Student: How does a nanobody grip a surface where charged side chains and exposed backbone lie beside greasy patches? The target is a type II toxin-antitoxin system PemK/MazF family toxin from Azospirillum doebereinerae.

Target sequence: MKRGDLVTIAQKGDYECKPRPAIVIQSDFFDAMDSVTVCLLTGERTEIATIRPALEPDEMNSLRERSWVQVDKIATIRRERVGKIFGRVSDTDMKRITASVAVFLGIA

Starting nanobody: QVQLVESGGGLVQPGGRLRLSCAASGFTDRINTMQWYRQSPGTERELVAAIGSSGVFKDYGDSVKGRFTISRDNAKTTVYLEMNSLKPEDTATYYCSAFTFDGDYWGRGTQVTVSS

Predicted starting complex, target first:
Amino acid sequence: MKRGDLVTIAQKGDYECKPRPAIVIQSDFFDAMDSVTVCLLTGERTEIATIRPALEPDEMNSLRERSWVQVDKIATIRRERVGKIFGRVSDTDMKRITASVAVFLGIA
Amino acid sequence: QVQLVESGGGLVQPGGRLRLSCAASGFTDRINTMQWYRQSPGTERELVAAIGSSGVFKDYGDSVKGRFTISRDNAKTTVYLEMNSLKPEDTATYYCSAFTFDGDYWGRGTQVTVSS
């Protein structure tokens, strides 16, 4: 897995779990850890979404429809809870996501 | 009526090559990503390769990078795995998989055996 990969994650506790799309945001330097840090994606538009970057479907990200990166829902999960790698965001989109995460965390 | 049909498996010598095919039919939703997985007895399934709907996104398992190539027929929902420089550790049942945002689908598998 690499930073900028789009993955599916399973939510624990429900035996009828839809896989949820997420983007890997941790540095590749930490790829050996048994956990991975991600931001969840949503297809729902929200009015507080000024900090949630939009991703338009393209050939690399393989998204079906416009999605928003929930930079306010950063999660660290066990690596084994990652399902499939289904796409990758562009460098341009990853820069936008990085900037939004930095603003949310108060470091930029 | 959704079907994934693998073909092209068989017995081959070390250093040999094979081409696997996976034909998808009966899908009503657009297939997002297609994958090849493999499983040897007593192990968990592992990702071999993945390809996005347009063929631009591709991903490979570390053990097969540089030796295997995934490709996709744009006119049909058929995915190929070109397997070169085959090793005994590549011996497994190879499964085709199709991912949609509504579900995950699997073929029945095709056996690849690399042995002298």
């Amino acid at each position: 897995m690499k930073r900028g990969d789009l993955v599916t994650i399973a939510q624990k506790g429900d035996y009828e779990c839809k896989p949820r799309p997420a983007i890997v945001i941790q540095s590749d330097f930490f790829d050996a850890m048994d956990s991975v840090t991600v931001c969840l994606l949503t297809g729902e538009r929200t009015e507080i979404a000024t900090i949630r970057p939009a991703l338009e479907p393209d050939e690399m990200n393989s998204l079906r429809e416009r999605s928003w990166v929930q930079v306010d829902k950063i999660a660290t999960i066990r690596r084994e809870r990652v399902g499939k790698i289904f796409g990758r965001v562009s460098d341009t989109d990853m820069k936008r996501i990085t900037a939004s995460v930095a603003v949310f965390l108060g470091i930029a | 009526q959704v079907q994934l049909v693998e073909s092209g498996g068989g017995l081959v010598q070390p250093g040999g090559r094979l081409r696997l095919s996976c034909a998808a039919s009966g899908f009503t939703d657009r297939i997002n990503t297609m994958q090849w997985y493999r499983q040897s007895p007593g192990t968990e399934r592992e990702l071999v390769a993945a390809i996005g709907s347009s063929g631009v996104f591709k991903d490979y398992g570390d053990s097969v990078k540089g030796r295997f190539t995934i490709s996709r027929d744009n006119a049909k929902t058929t995915v190929y795995l070109e397997m070169n420089s085959l090793k005994p550790e590549d011996t497994a049942t190879y499964y085709c998989s199709a991912f949609t945002f509504d579900g995950d689908y699997w073929g029945r598998g095709t056996q690849v055996t690399v042995s002298s």

Tutor: It has to cover the greasy parts while giving partners to the polar groups it buries. All structures and binding effects here are computed, with nothing synthesized or tested. Numbering runs sequentially along each chain, and each replacement is made in the parent, the best binder so far.

Student: Does Phe99Tyr, in CDR3, strengthen the hold on the target?

Tutor: No, predicted binding gets much weaker. Phe99 rests against the target's Thr8 and Phe86, whereas the variant has no reliable pose. The added hydroxyl may lack room or a partner.

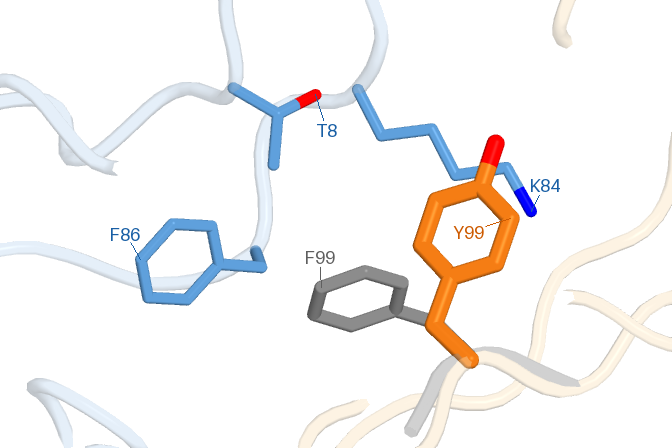
Phe99Tyr overlaid on the parent's pose near target Thr8, Lys84 and Phe86, with the old side chain gray, the new orange and target residues blue. Dashes in these pictures mark polar contacts in a single prediction; a bond that most other predictions lack is treated as absent in the text.

Student: Does Asp104Glu, also in CDR3, damage binding?

Tutor: It does; predicted binding suffers. Asp104 forms a salt bridge with target Lys84. Glutamate keeps the charge but leaves the pose uncertain, suggesting that reach matters too.

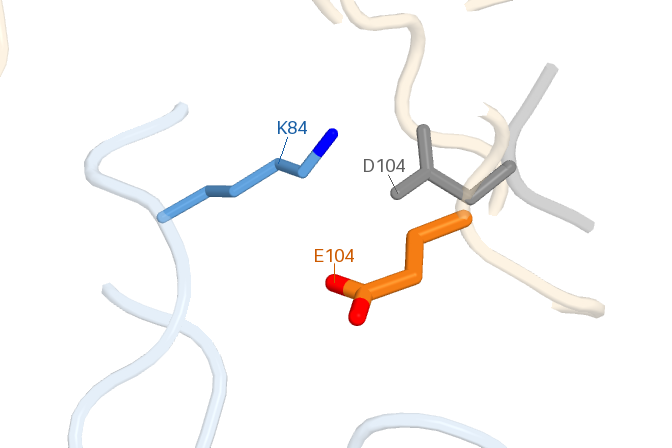
Asp104Glu beside target Lys84.

Student: Does Phe57Leu in CDR2 cost us anything?

Tutor: Yes, a great deal of predicted binding. The ring lies across target Met60, Phe86, Gly87 and Arg88. With leucine no clear pose emerges, perhaps because a smaller, branched group cannot cover that surface.

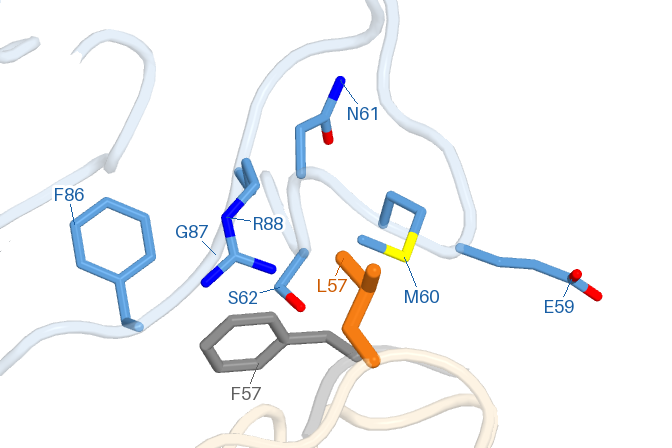
Phe57Leu overlaid on the parent's pose near target Met60, Phe86, Gly87 and Arg88.

Student: Is Asn32Gly in CDR1 favourable?

Tutor: No, it is predicted to be strongly unfavourable. Asn32 hydrogen-bonds to the backbone of target Ser62. Glycine removes the amide and may loosen the loop, and the binder finds no settled position.

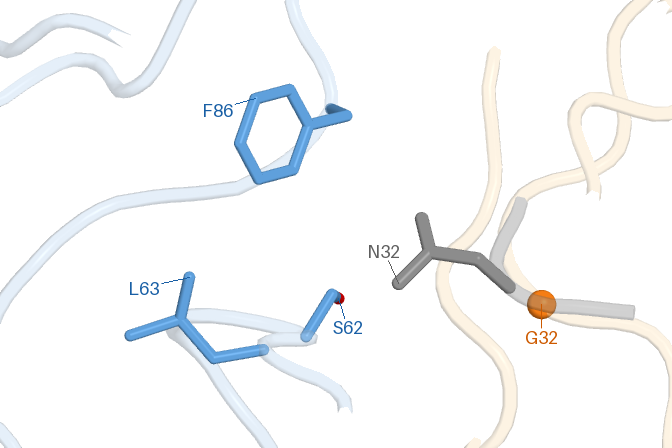
Asn32Gly overlaid on the parent's pose near target Ser62, Leu63 and Phe86.

Student: Would Phe99Glu be a step backward?

Tutor: Yes, modelled binding worsens sharply, with no dependable pose. A carboxylate probably suits the patch at target Thr8 and Phe86 poorly. Together with the tyrosine result, this points to a preference for a nonpolar ring.

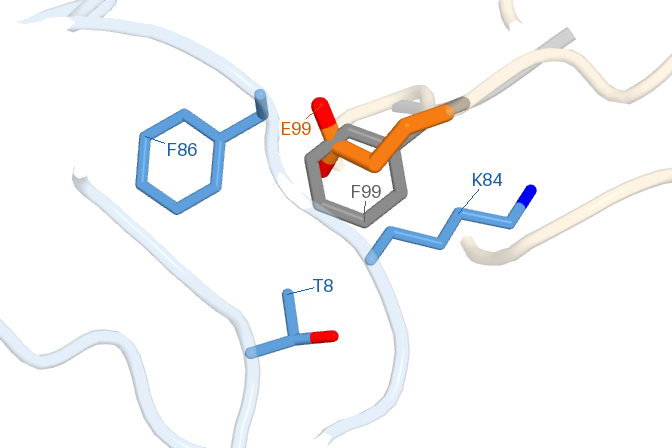
Phe99Glu near target Thr8, Lys84 and Phe86.

Student: Is the Gly52Leu variant, in CDR2, a stronger binder than the parent?

Tutor: No, it is predicted to be far weaker. Gly52 only grazes target Ser62, and leucine yields no convincing pose. A bulky hydrocarbon may fit badly beside this polar loop.

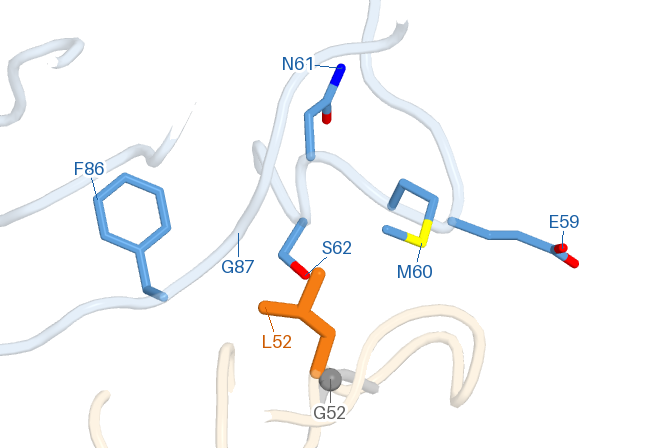
Gly52Leu overlaid on the parent's pose near target Glu59, Met60 and Ser62.

Student: Does Gln35Asn, at the end of CDR1, strengthen the hold?

Tutor: No, predicted binding weakens. Gln35 touches and hydrogen-bonds to target Lys84. Asparagine, whose pose is uncertain, offers the same amide on a shorter arm that may not reach.

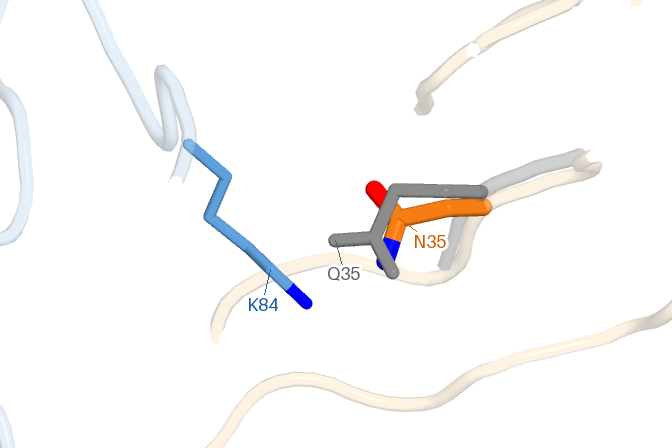
Gln35Asn beside target Lys84.

Student: Does Ser54Pro in CDR2 harm binding?

Tutor: It does; computed binding drops. Ser54 sits against target Glu59, while the variant cannot be placed reliably. Proline lacks both the hydroxyl and the backbone NH and restricts the loop, any of which could matter.

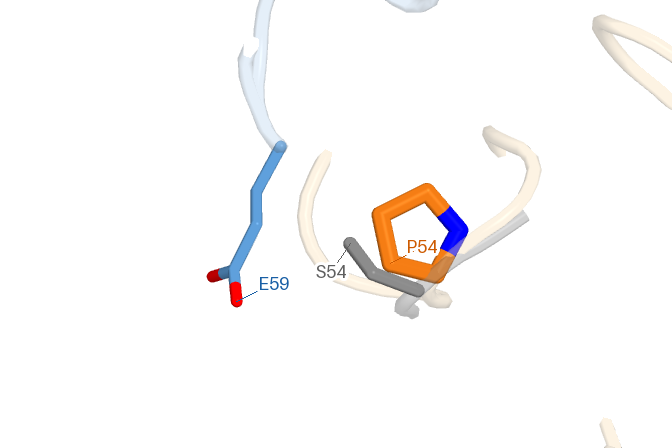
Ser54Pro beside target Glu59.

Student: Is there a cost to Gly52Asn?

Tutor: No, it gains predicted binding and becomes the parent. Where glycine hardly made contact, Asn52 hydrogen-bonds to target Ser62 and the backbone of Glu59. The binder's Ser54 gains a bond to that backbone too. Asparagine is branched like leucine, so its compact, polar amide is the likely advantage.

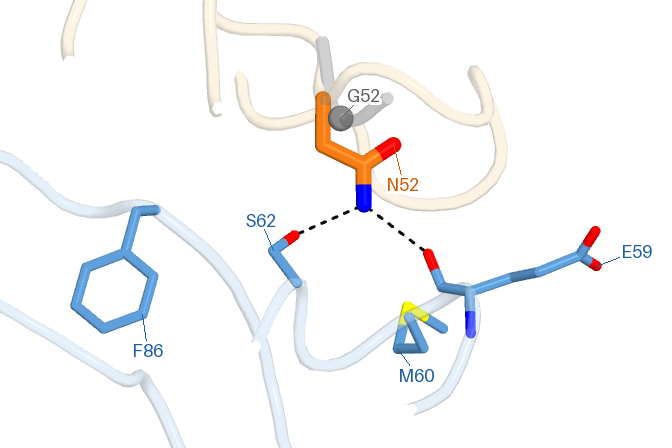
Gly52Asn near target Glu59, Met60, Ser62 and Phe86.

Student: Is Arg30Tyr in CDR1 a favourable change?

Tutor: No, on this parent the prediction is strongly unfavourable. Arg30 has no consistent target contact, yet the variant has no trustworthy pose. The contacts do not explain this.

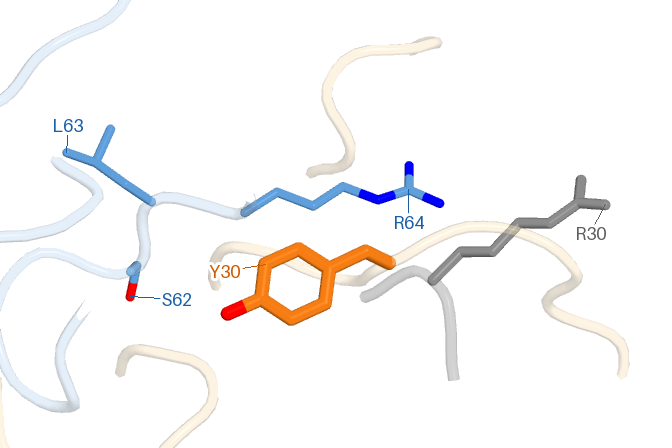
Arg30Tyr near target Ser62, Leu63 and Arg64.

Student: Would Asn52Lys set the binder back?

Tutor: Yes, predicted binding worsens greatly and the pose becomes uncertain. Lysine might seem to suit target Glu59, but Asn52 bonds to that residue's backbone and to Ser62. A long, charged chain probably cannot reproduce that geometry.

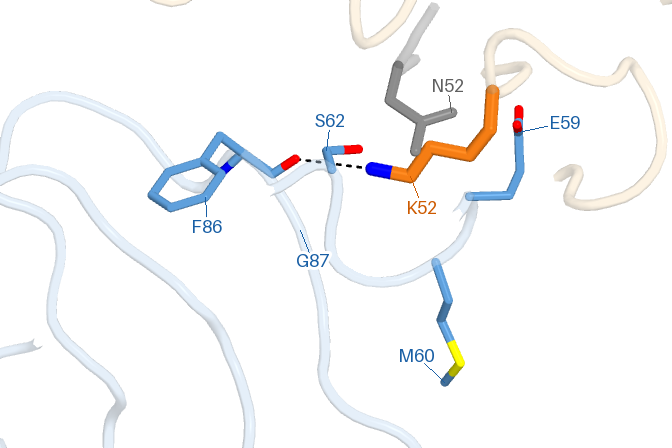
Asn52Lys near target Glu59, Met60 and Ser62.

Student: Does the Val56Asn variant, in CDR2, bind more strongly than the parent?

Tutor: No, far more weakly in the prediction, with no clear pose. Val56 nestles against target Glu59 and Met60, whose side-chain carbons presumably favor a nonpolar neighbor.

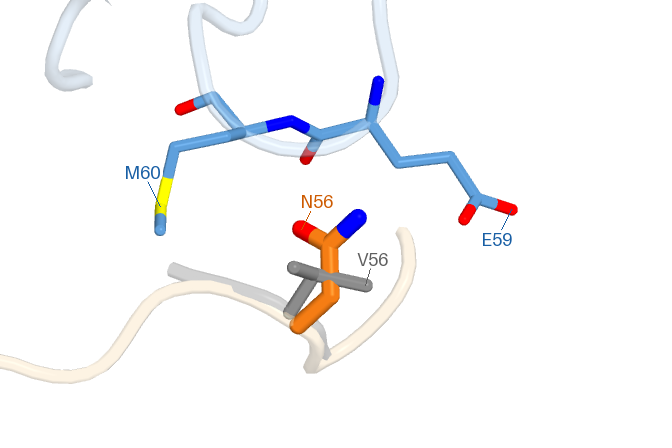
Val56Asn overlaid on the parent's pose near target Glu59 and Met60.

Student: Does Thr33Leu + Val56Ile, in CDR1 and CDR2, strengthen the hold?

Tutor: Yes, predicted binding strengthens, and both carry forward. Leu33 keeps threonine's contact with target Phe86 but gives up its hydrogen bond to that backbone. Ile56 touches target Glu59, no longer Met60. The binder's Tyr37 and Ser97 also lose their contacts with target Lys84. Larger hydrophobic side chains may compensate, but the contacts do not show why, and neither replacement can be credited alone.

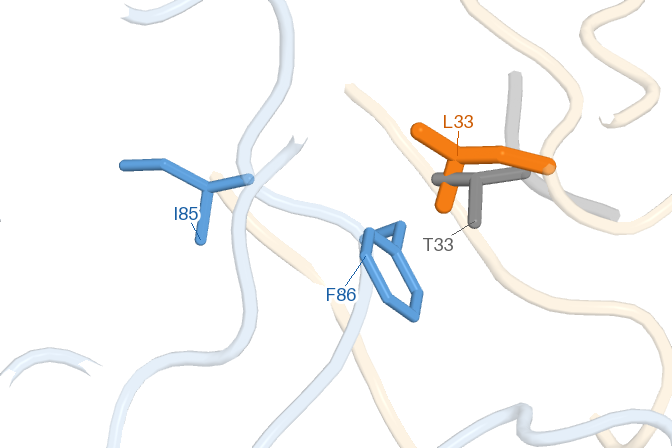
Thr33Leu near target Ile85 and Phe86.

Student: Does Ile56Thr damage binding?

Tutor: It does; predicted binding suffers badly. Ile56 leans on target Glu59, while the threonine variant finds no dependable position. Threonine is shaped much like the original valine, so polarity is the likely trouble, as with asparagine.

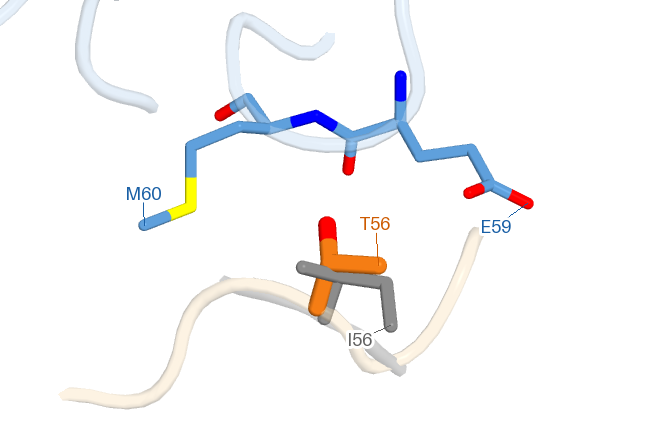
Ile56Thr overlaid on the parent's pose near target Glu59 and Met60.

Student: Does Arg30Tyr cost us anything on the current parent?

Tutor: No, it gains predicted binding and is kept. In this parent, Arg30 lies close to target Arg64, positive beside positive. Tyr30 lies against that arginine instead, probably trading repulsion for useful contact, and the binder's Phe101 picks up target Thr8. The two parents differ only by Thr33Leu + Val56Ile, so this replacement's effect appears to depend on that background.

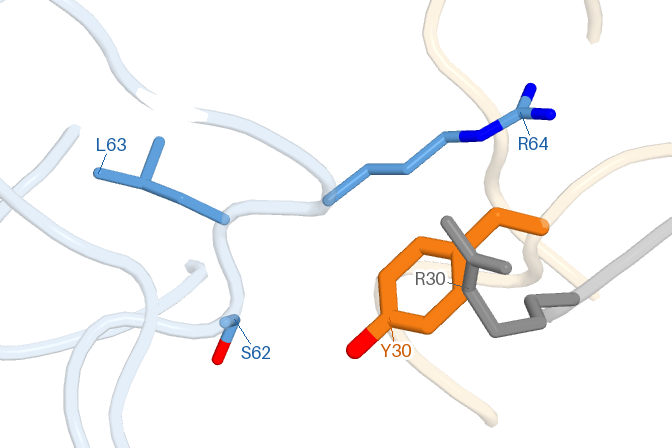
Arg30Tyr near target Ser62, Leu63 and Arg64.

Student: Is Ile56Leu + Phe101Tyr, in CDR2 and CDR3, favourable?

Tutor: No, it is predicted to be unfavourable, so the parent stays. Here the parent's Ile56 touches target Glu59 and Met60, while Leu56 keeps only Glu59. Phe101 covers target Thr8, Pro19, Pro21 and Phe86, while Tyr101 touches Arg64 instead. Either loss of nonpolar contact could be responsible.

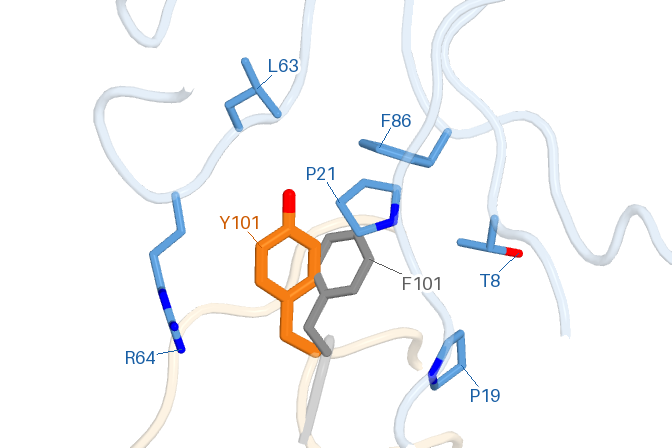
Phe101Tyr near target Thr8, Pro19, Pro21, Arg64 and Phe86.

Student: Which design is best overall?

Tutor: The one carrying Arg30Tyr + Thr33Leu + Gly52Asn + Val56Ile. It is predicted to bind far better than the start, with a confidently modelled interface.

Final nanobody: QVQLVESGGGLVQPGGRLRLSCAASGFTDYINLMQWYRQSPGTERELVAAINSSGIFKDYGDSVKGRFTISRDNAKTTVYLEMNSLKPEDTATYYCSAFTFDGDYWGRGTQVTVSS

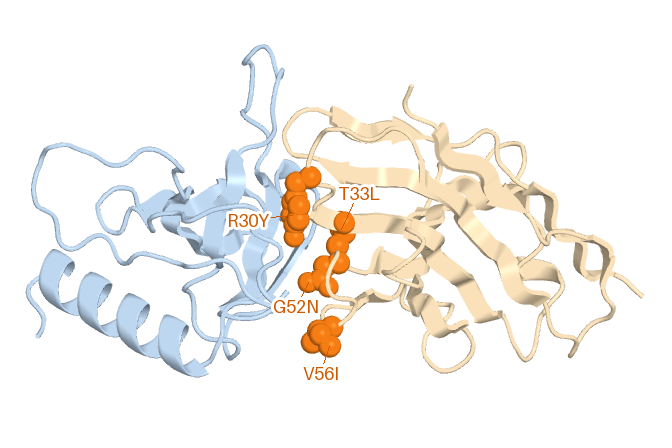
The final complex, with the target pale blue, the binder pale orange and side chains that differ from the start as orange spheres.

Student: What does this target want from a binder?

Tutor: The predictions favor nonpolar cover around target Phe86, supplied by the binder's Leu33, Phe57, Phe99 and Phe101. The evidence for phenylalanine is clearest at 57 and 99. Binder position 56 favors a branched hydrocarbon against target Glu59 and Met60.

The target's loop from Glu59 to Ser62 favors short hydrogen-bonding side chains, namely the binder's Asn32, Asn52 and Ser54. Target Lys84 is met by the binder's Gln35, framework Tyr37 and Asp104, with length apparently important at 35 and 104. Binder Asp102 adds a salt bridge to target Lys18, though no replacement probes it. Tyr30 suits target Arg64, but helps only in the background containing Leu33 and Ile56.

The predictions argue against polar groups at binder positions 56 and 99, leucine at 57, leucine or lysine at 52, glycine at 32 and proline at 54.